# Side-chain replacements in a nanobody directed at a Sporosarcina DUF2187 protein

Target, a DUF2187 domain-containing protein from Sporosarcina (possibly a single domain of it): MYAIHYFEDKVEVLNVASRIIPAADESVRIKGRNGKIVSVEKVGETKYFVVVEFEKIVEKSSANLSKFGMKRK

Starting binder, a nanobody (VHH): QVQLQESGGGLVQPGGSLRLSCAASGDIPYLIRMGWYRQAPGHQRELVAVKGAEGPPRYTESVKGRFTISRDNARKMVYLQMNSLKPEDTAVYYCNARVVIRRGGRNYMEDYWGQGTQVTVSS

The predicted pose of the binder on its target:
């Protein structure tokens, strides 16, 4: 059983126990947010620090989707 | 507080070698990654090599096969062996350490930097 500490930027956002060590480039969902693992660092015999890059709000895409949806019926 | 002490820079002829050293000291709960960056005049600071506590090192393409990074985890040291040096390797080389510290019941990642050491490869 491993302790997995998840970081957003420089701040820990989640700490869980897991039998599985996550890998870089893996997709994850943490507290309702989708993200991608950027790095995995072993910091003790049973402890890992994992950095996640979460999906960003894309305001331009929202505007484009609204315009795109108006095009057709 | 974390402090980084660099040494080993200098002036060398093309084809020569240098070995950079960096020691991390202070209260360091988790030293997760150490590495070397460099900055030439008029250029952005760029990654040269980085090494976590375990796993393989990573290098920028232009130094692969010529530079070797290594760590002594027990002594909190990182080294950069630079062989077959070229004039384009001329830069200030900075040691970097990424640390996790616990503050107020939370873990934070912080980056620390050395003062830099000049490496000059003169033709």

The modelled site lay mostly on the target's β-strands. It comprised a hydrophobic patch (Phe7, Val43, Phe49 and Val51), the stretch from Lys10 to Glu12, and the charged residues Glu41 and Lys42. Residues were numbered sequentially along each chain, without an antibody numbering scheme.

All structures and effects on binding came from computation, and none was measured. Each candidate was built on, and compared with, the best design up to that point, termed the baseline.

## The CDR1 and CDR3 residues around target Phe49

The first candidate combined Tyr30Phe in CDR1 with Val100Ile in CDR3. Binder Tyr30 had rested against target Val43, Lys47 and Phe49, and binder Val100 against target Phe7 and Phe49. The pair was predicted to be damaging. No reliable model of the complex emerged, so the effect could not be traced to either the lost hydroxyl at position 30 or the added bulk at position 100.

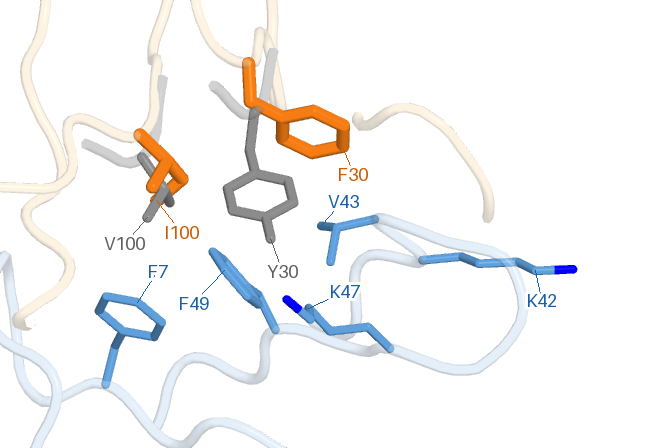
Tyr30Phe and Val100Ile are shown near target Phe7, Val43, Lys47 and Phe49, with old side chains in gray, new ones in orange and target residues in blue. Each close-up shows one of several predicted models, with close polar atoms joined by dashes; only those that persist from model to model count as bonds in the text.

Tyr30Leu was next paired with Arg33Lys, replacing the same tyrosine and a CDR1 arginine that only grazed target Glu41. These replacements were predicted to be tolerated, with no clear change, and the baseline was kept. Binder Leu30 still met target Val43 and Phe49 but not Lys47, while binder Lys33 packed against target Glu41 and formed a salt bridge with it. Elsewhere, binder Met109 gained contact with target Phe49, and binder Val100 lost contact with target Phe7. The gains and losses may have offset one another.

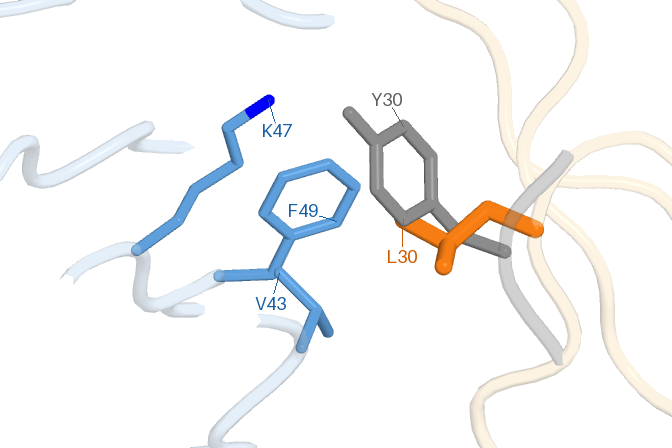
Tyr30Leu is shown beside target Val43, Lys47 and Phe49.

## CDR3, CDR2 and the charged borders of the site

Arg103Ala shortened a CDR3 side chain that had no persistent contact with the target. The prediction was that this would be damaging, and the nanobody could not be placed with confidence. The contacts did not explain the result, although an effect on loop shape or overall charge was possible.

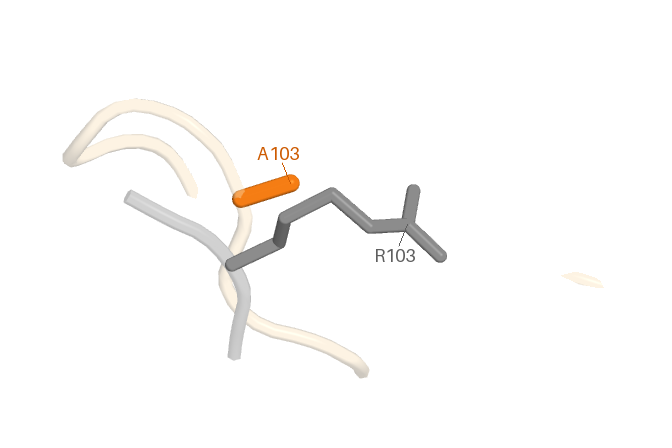
Arg103Ala is shown with no target residue near enough to be drawn.

Another candidate carried Glu54Asp and Asn107Asp. In CDR2, Glu54 had packed against target Lys42 and formed a salt bridge with it. In CDR3, Asn107 had touched target Phe7 and Glu12, holding the latter through a hydrogen bond between the backbones as well as further hydrogen bonding. Together, the replacements were predicted to be severely damaging. No dependable pose was obtained. Aspartate at position 107 would put a negative charge beside target Glu12, and the shorter acid at position 54 might not reach target Lys42, but the two effects could not be separated.

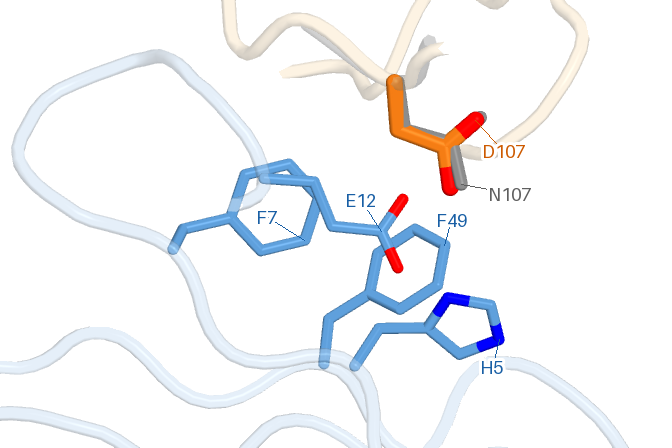
Asn107Asp is shown near target His5, Phe7, Glu12 and Phe49, with the variant laid onto the baseline's pose.

Tyr108Lys and Met109Val altered adjacent CDR3 residues. The tyrosine had lain against target Val11, whereas the methionine had contacted target Phe7, Lys10 and Val51 and shared a backbone hydrogen bond with Lys10. This combination was predicted to be damaging, and its binding geometry was left uncertain. Exchanging an aromatic ring for a charge near target Lys10 could have been responsible, as could exchanging a long, flexible side chain for a short, branched one.

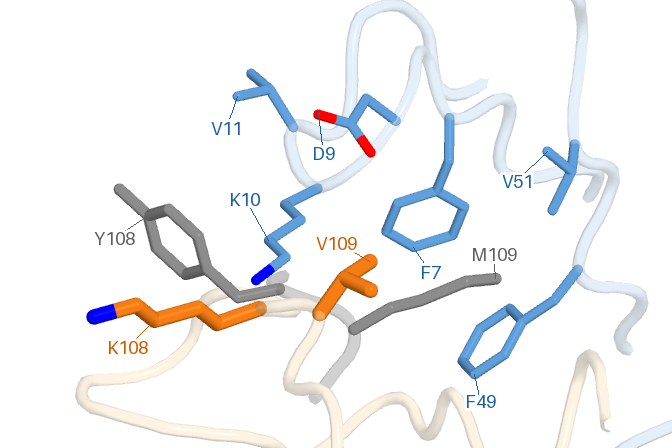
Tyr108Lys and Met109Val are shown with target Phe7, Lys10, Val11 and Val51.

Arg106Thr replaced a CDR3 arginine that had no lasting partner on the target. It was predicted to be tolerated, leaving binding essentially unchanged, and was not carried forward. The threonine only brushed target Val11 and Glu12, consistent with a position at the margin of the interface.

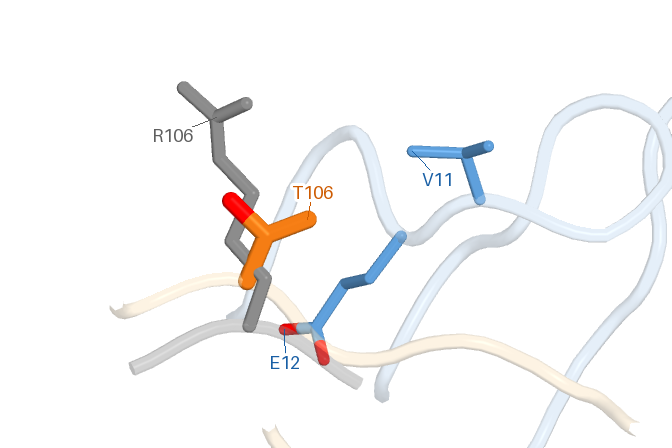
Arg106Thr is shown next to target Val11 and Glu12.

## The hydrophobic patch

Tyr30Val and Ile32Leu were introduced together in CDR1. Tyr30 had contacted target Val43, Lys47 and Phe49, and Ile32 had contacted target Glu41, Val43 and Phe49. The candidate was predicted to be advantageous and became the baseline. Binder Val30 lay against target Val43 and Phe49, and binder Leu32 against Phe49 alone. Because the contacts had narrowed, they offered no direct explanation. The aliphatic pair may have fitted more comfortably around target Phe49, but neither replacement could be credited individually.

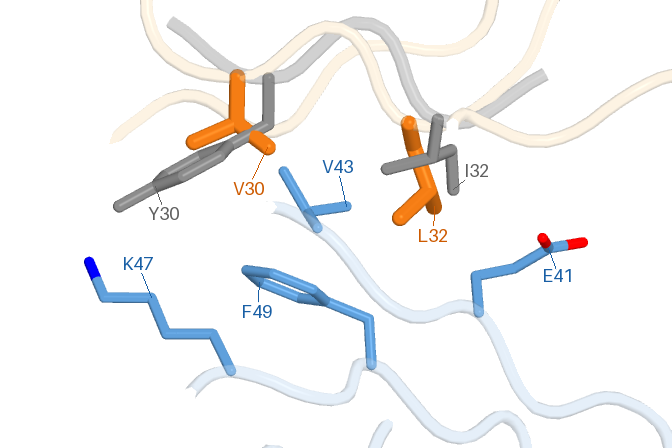
Tyr30Val and Ile32Leu are shown with target Glu41, Val43, Lys47 and Phe49.

On this baseline, Val100Ile alone enlarged the binder valine that touched target Phe7 and Phe49. The replacement was predicted to be neutral and was not retained. Isoleucine kept both aromatic partners, suggesting room for a slightly larger aliphatic group, although a salt bridge between binder Asp111 and target Lys10 was lost. The result cast some suspicion on Tyr30Phe in the first candidate, but the differing baselines prevented a firm conclusion.

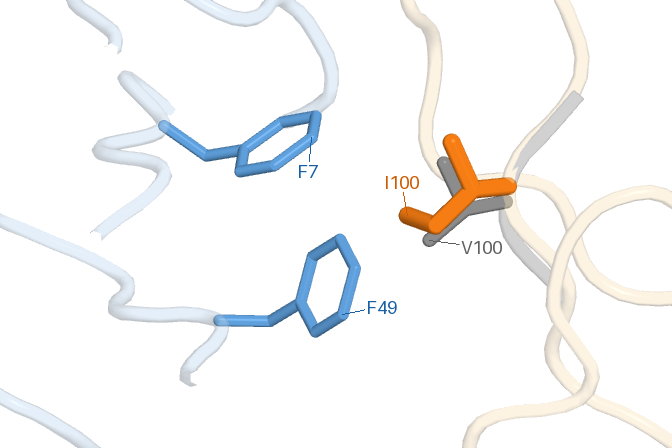
Val100Ile is shown beside target Phe7 and Phe49.

## CDR3 along target Lys10 to Glu12

Asn107Val placed a nonpolar residue where the binder's asparagine had packed against target Phe7 and hydrogen-bonded to target Glu12. A strongly damaging effect was predicted, with no trustworthy arrangement of the complex. Valine has no side-chain hydrogen-bonding group and branches close to the backbone, and either feature might have disturbed the pairing with target Glu12.

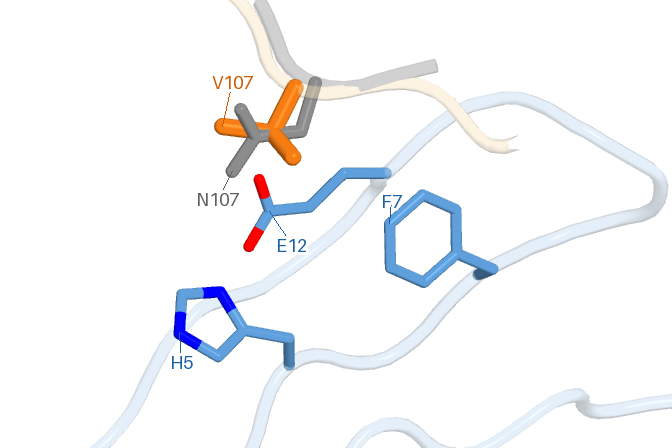
Asn107Val is shown superimposed on the baseline's pose, near target His5, Phe7 and Glu12.

Met109Ser put a small polar residue in place of the binder methionine that spanned target Phe7, Lys10 and Val51. This was predicted to be highly damaging. The new contacts could not be established, but serine was probably too short and too polar to cover the hydrophobic surface formed by target Phe7 and Val51.

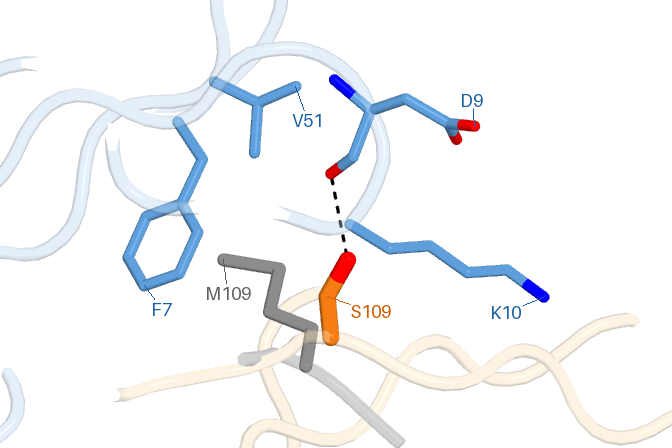
Met109Ser is shown with target Phe7, Asp9, Lys10 and Val51.

Asn107Leu exchanged the binder asparagine beside target Phe7 and Glu12 for a hydrophobic residue of similar shape. The exchange was predicted to be severely damaging, and no credible pose was found. Leucine lacks valine's branch next to the backbone, so the more likely common cause was loss of the amide. The earlier candidate containing Asn107Asp was also consistent with that reading.

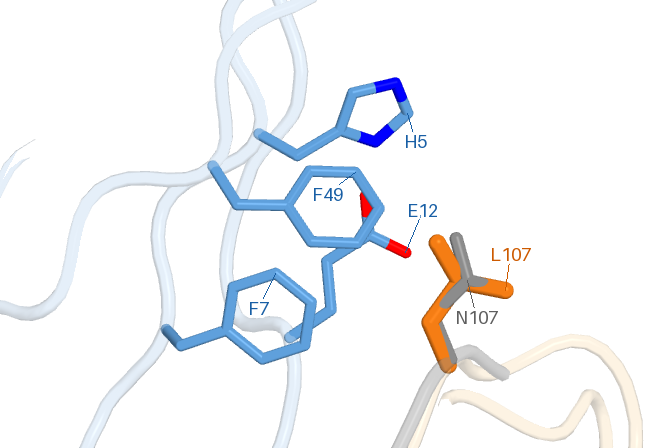
Asn107Leu is shown near target His5, Phe7, Glu12 and Phe49.

Met109Tyr introduced an aromatic ring where the binder's methionine had met target Phe7, Lys10 and Val51. Prediction marked it as very damaging, and the complex could not be modelled reliably. Taken with serine, and more tentatively with the earlier valine, this suggested that the position needed a long, flexible, nonpolar side chain and that bulk alone was insufficient.

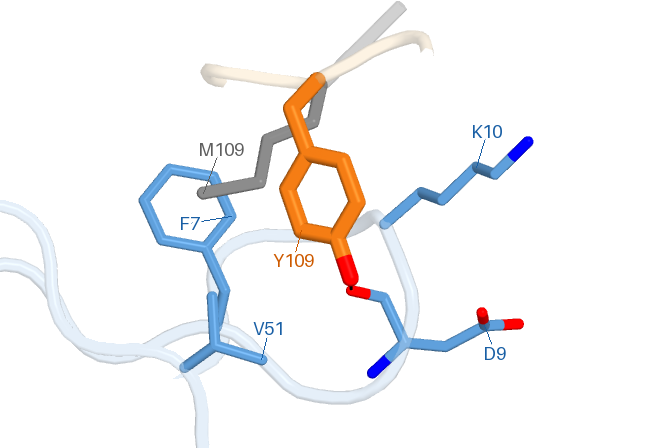
Met109Tyr is shown with target Phe7, Asp9, Lys10 and Val51.

## The region around target Glu41 and the CDR3 flanks

Val30Ile was combined with Arg106Asn. In the baseline, binder Val30 sat against target Val43 and Phe49, and binder Arg106 lightly touched target Val11 and Glu12. The pair was predicted to be strongly damaging. Without a dependable pose, the size of the effect remained unexplained. Leucine at position 30 and threonine at position 106 had each appeared in tolerated candidates on the earlier baseline, so neither added bulk nor loss of the arginine was an obvious cause.

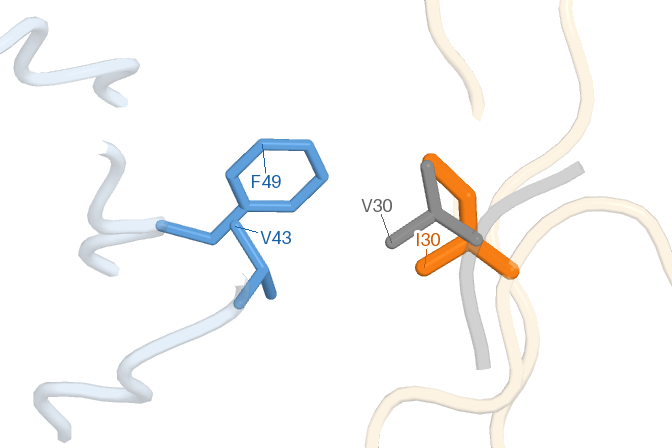
Val30Ile is shown beside target Val43 and Phe49.

Leu32Phe enlarged the CDR1 leucine that rested on target Phe49. It was predicted to be damaging. The new ring reached target Glu41, Phe49 and Val51, but binder Val30 lost contact with target Phe49, and binder Val100 lost contact with target Phe7. The larger side chain appeared to gain its contacts at the expense of its neighbors' packing.

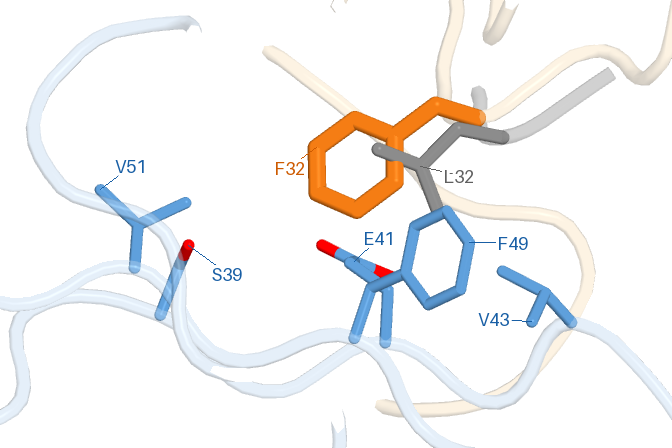
Leu32Phe is shown among target Glu41, Val43, Phe49 and Val51.

Arg33Thr shortened the CDR1 arginine that made only glancing contact with target Glu41. This replacement was predicted to be advantageous, and it joined Val30 and Leu32 in the baseline. The threonine packed against target Glu41, while binder Glu54 ceased to pack against target Lys42. A compact, uncharged residue may have fitted this spot better than a long, mobile one. In keeping with this, the candidate with a Lys33 salt bridge had shown no net gain, although it had also carried Tyr30Leu.

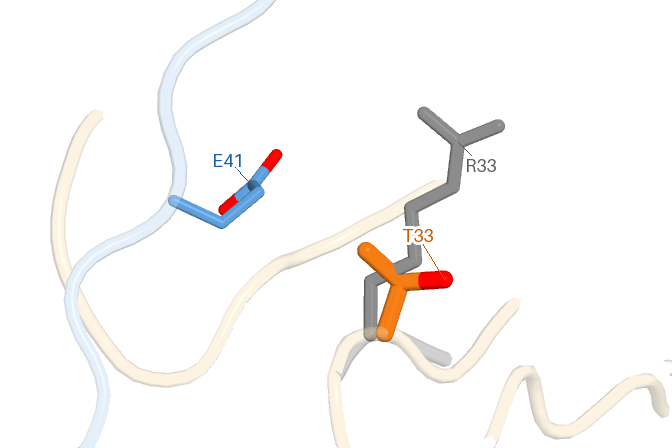
Arg33Thr is shown next to target Glu41.

Glu54Asp was then paired with Asp111Tyr. Binder Glu54 now only skimmed target Glu41, Lys42 and Gly44, whereas Asp111 in CDR3 formed a salt bridge with target Lys10. The candidate was predicted to be severely damaging and gave no reliable pose. Tyrosine could not preserve the salt bridge, but that bridge had also disappeared in the neutral Val100Ile candidate, so its loss was unlikely to be the whole explanation. The ring's bulk might have contributed, as might Glu54Asp, which occurred in two strongly disfavored candidates but never alone.

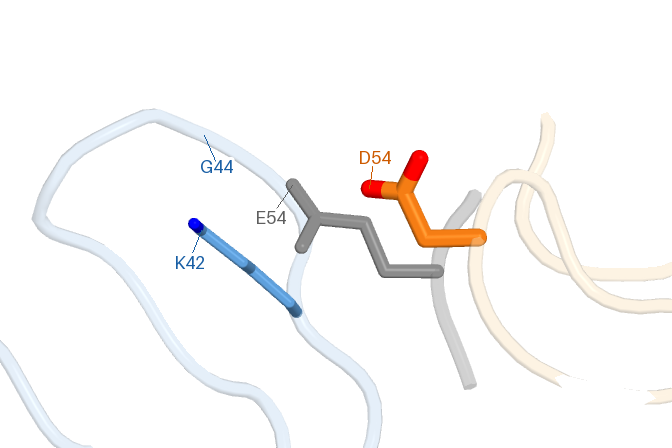
Glu54Asp is shown near target Lys42 and Gly44.

## The interface as a whole

The best design carried Tyr30Val, Ile32Leu and Arg33Thr: QVQLQESGGGLVQPGGSLRLSCAASGDIPVLLTMGWYRQAPGHQRELVAVKGAEGPPRYTESVKGRFTISRDNARKMVYLQMNSLKPEDTAVYYCNARVVIRRGGRNYMEDYWGQGTQVTVSS

Relative to the starting nanobody, these CDR1 replacements were together predicted to be highly advantageous, although the interface was modelled with only moderate certainty. Binder Val30, Leu32 and Val100 gathered around target Phe49. Val30 also touched target Val43, and both Leu32 and Thr33 met target Glu41.

In CDR3, Asn107 and Met109 kept their packing against target Phe7 and their backbone hydrogen bonds to target Glu12 and Lys10, respectively. Binder Arg106 and Tyr108 lay against target Val11. Target Lys10 formed a salt bridge with binder Asp111 but also sat close to the like charge of binder Arg98.

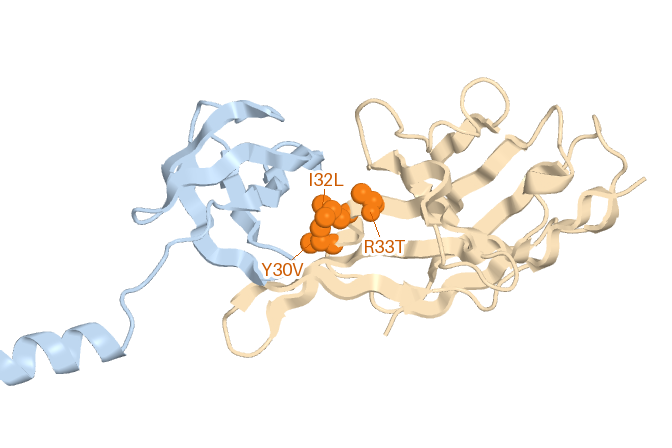
The whole final complex is shown with the target in pale blue, the binder in pale orange and the side chains that differ from the start as orange spheres.

Overall, the predictions favored a binder that paired its CDR3 backbone with target Lys10 and Glu12 while covering the hydrophobic patch. The clearest preferences were for asparagine's amide at binder position 107 and methionine's flexible, nonpolar chain at 109. Around target Phe49 they favored modest aliphatic residues, namely valine at 30 together with leucine at 32, and valine or isoleucine at 100. Beside target Glu41, they preferred threonine to arginine at position 33.

The replacements to avoid, on these predictions, were aliphatic residues at binder position 107, serine or tyrosine at 109, phenylalanine at 32 and alanine at 103. Retaining binder Glu54, Tyr108 and Asp111 was also favored, although that evidence came only from paired replacements.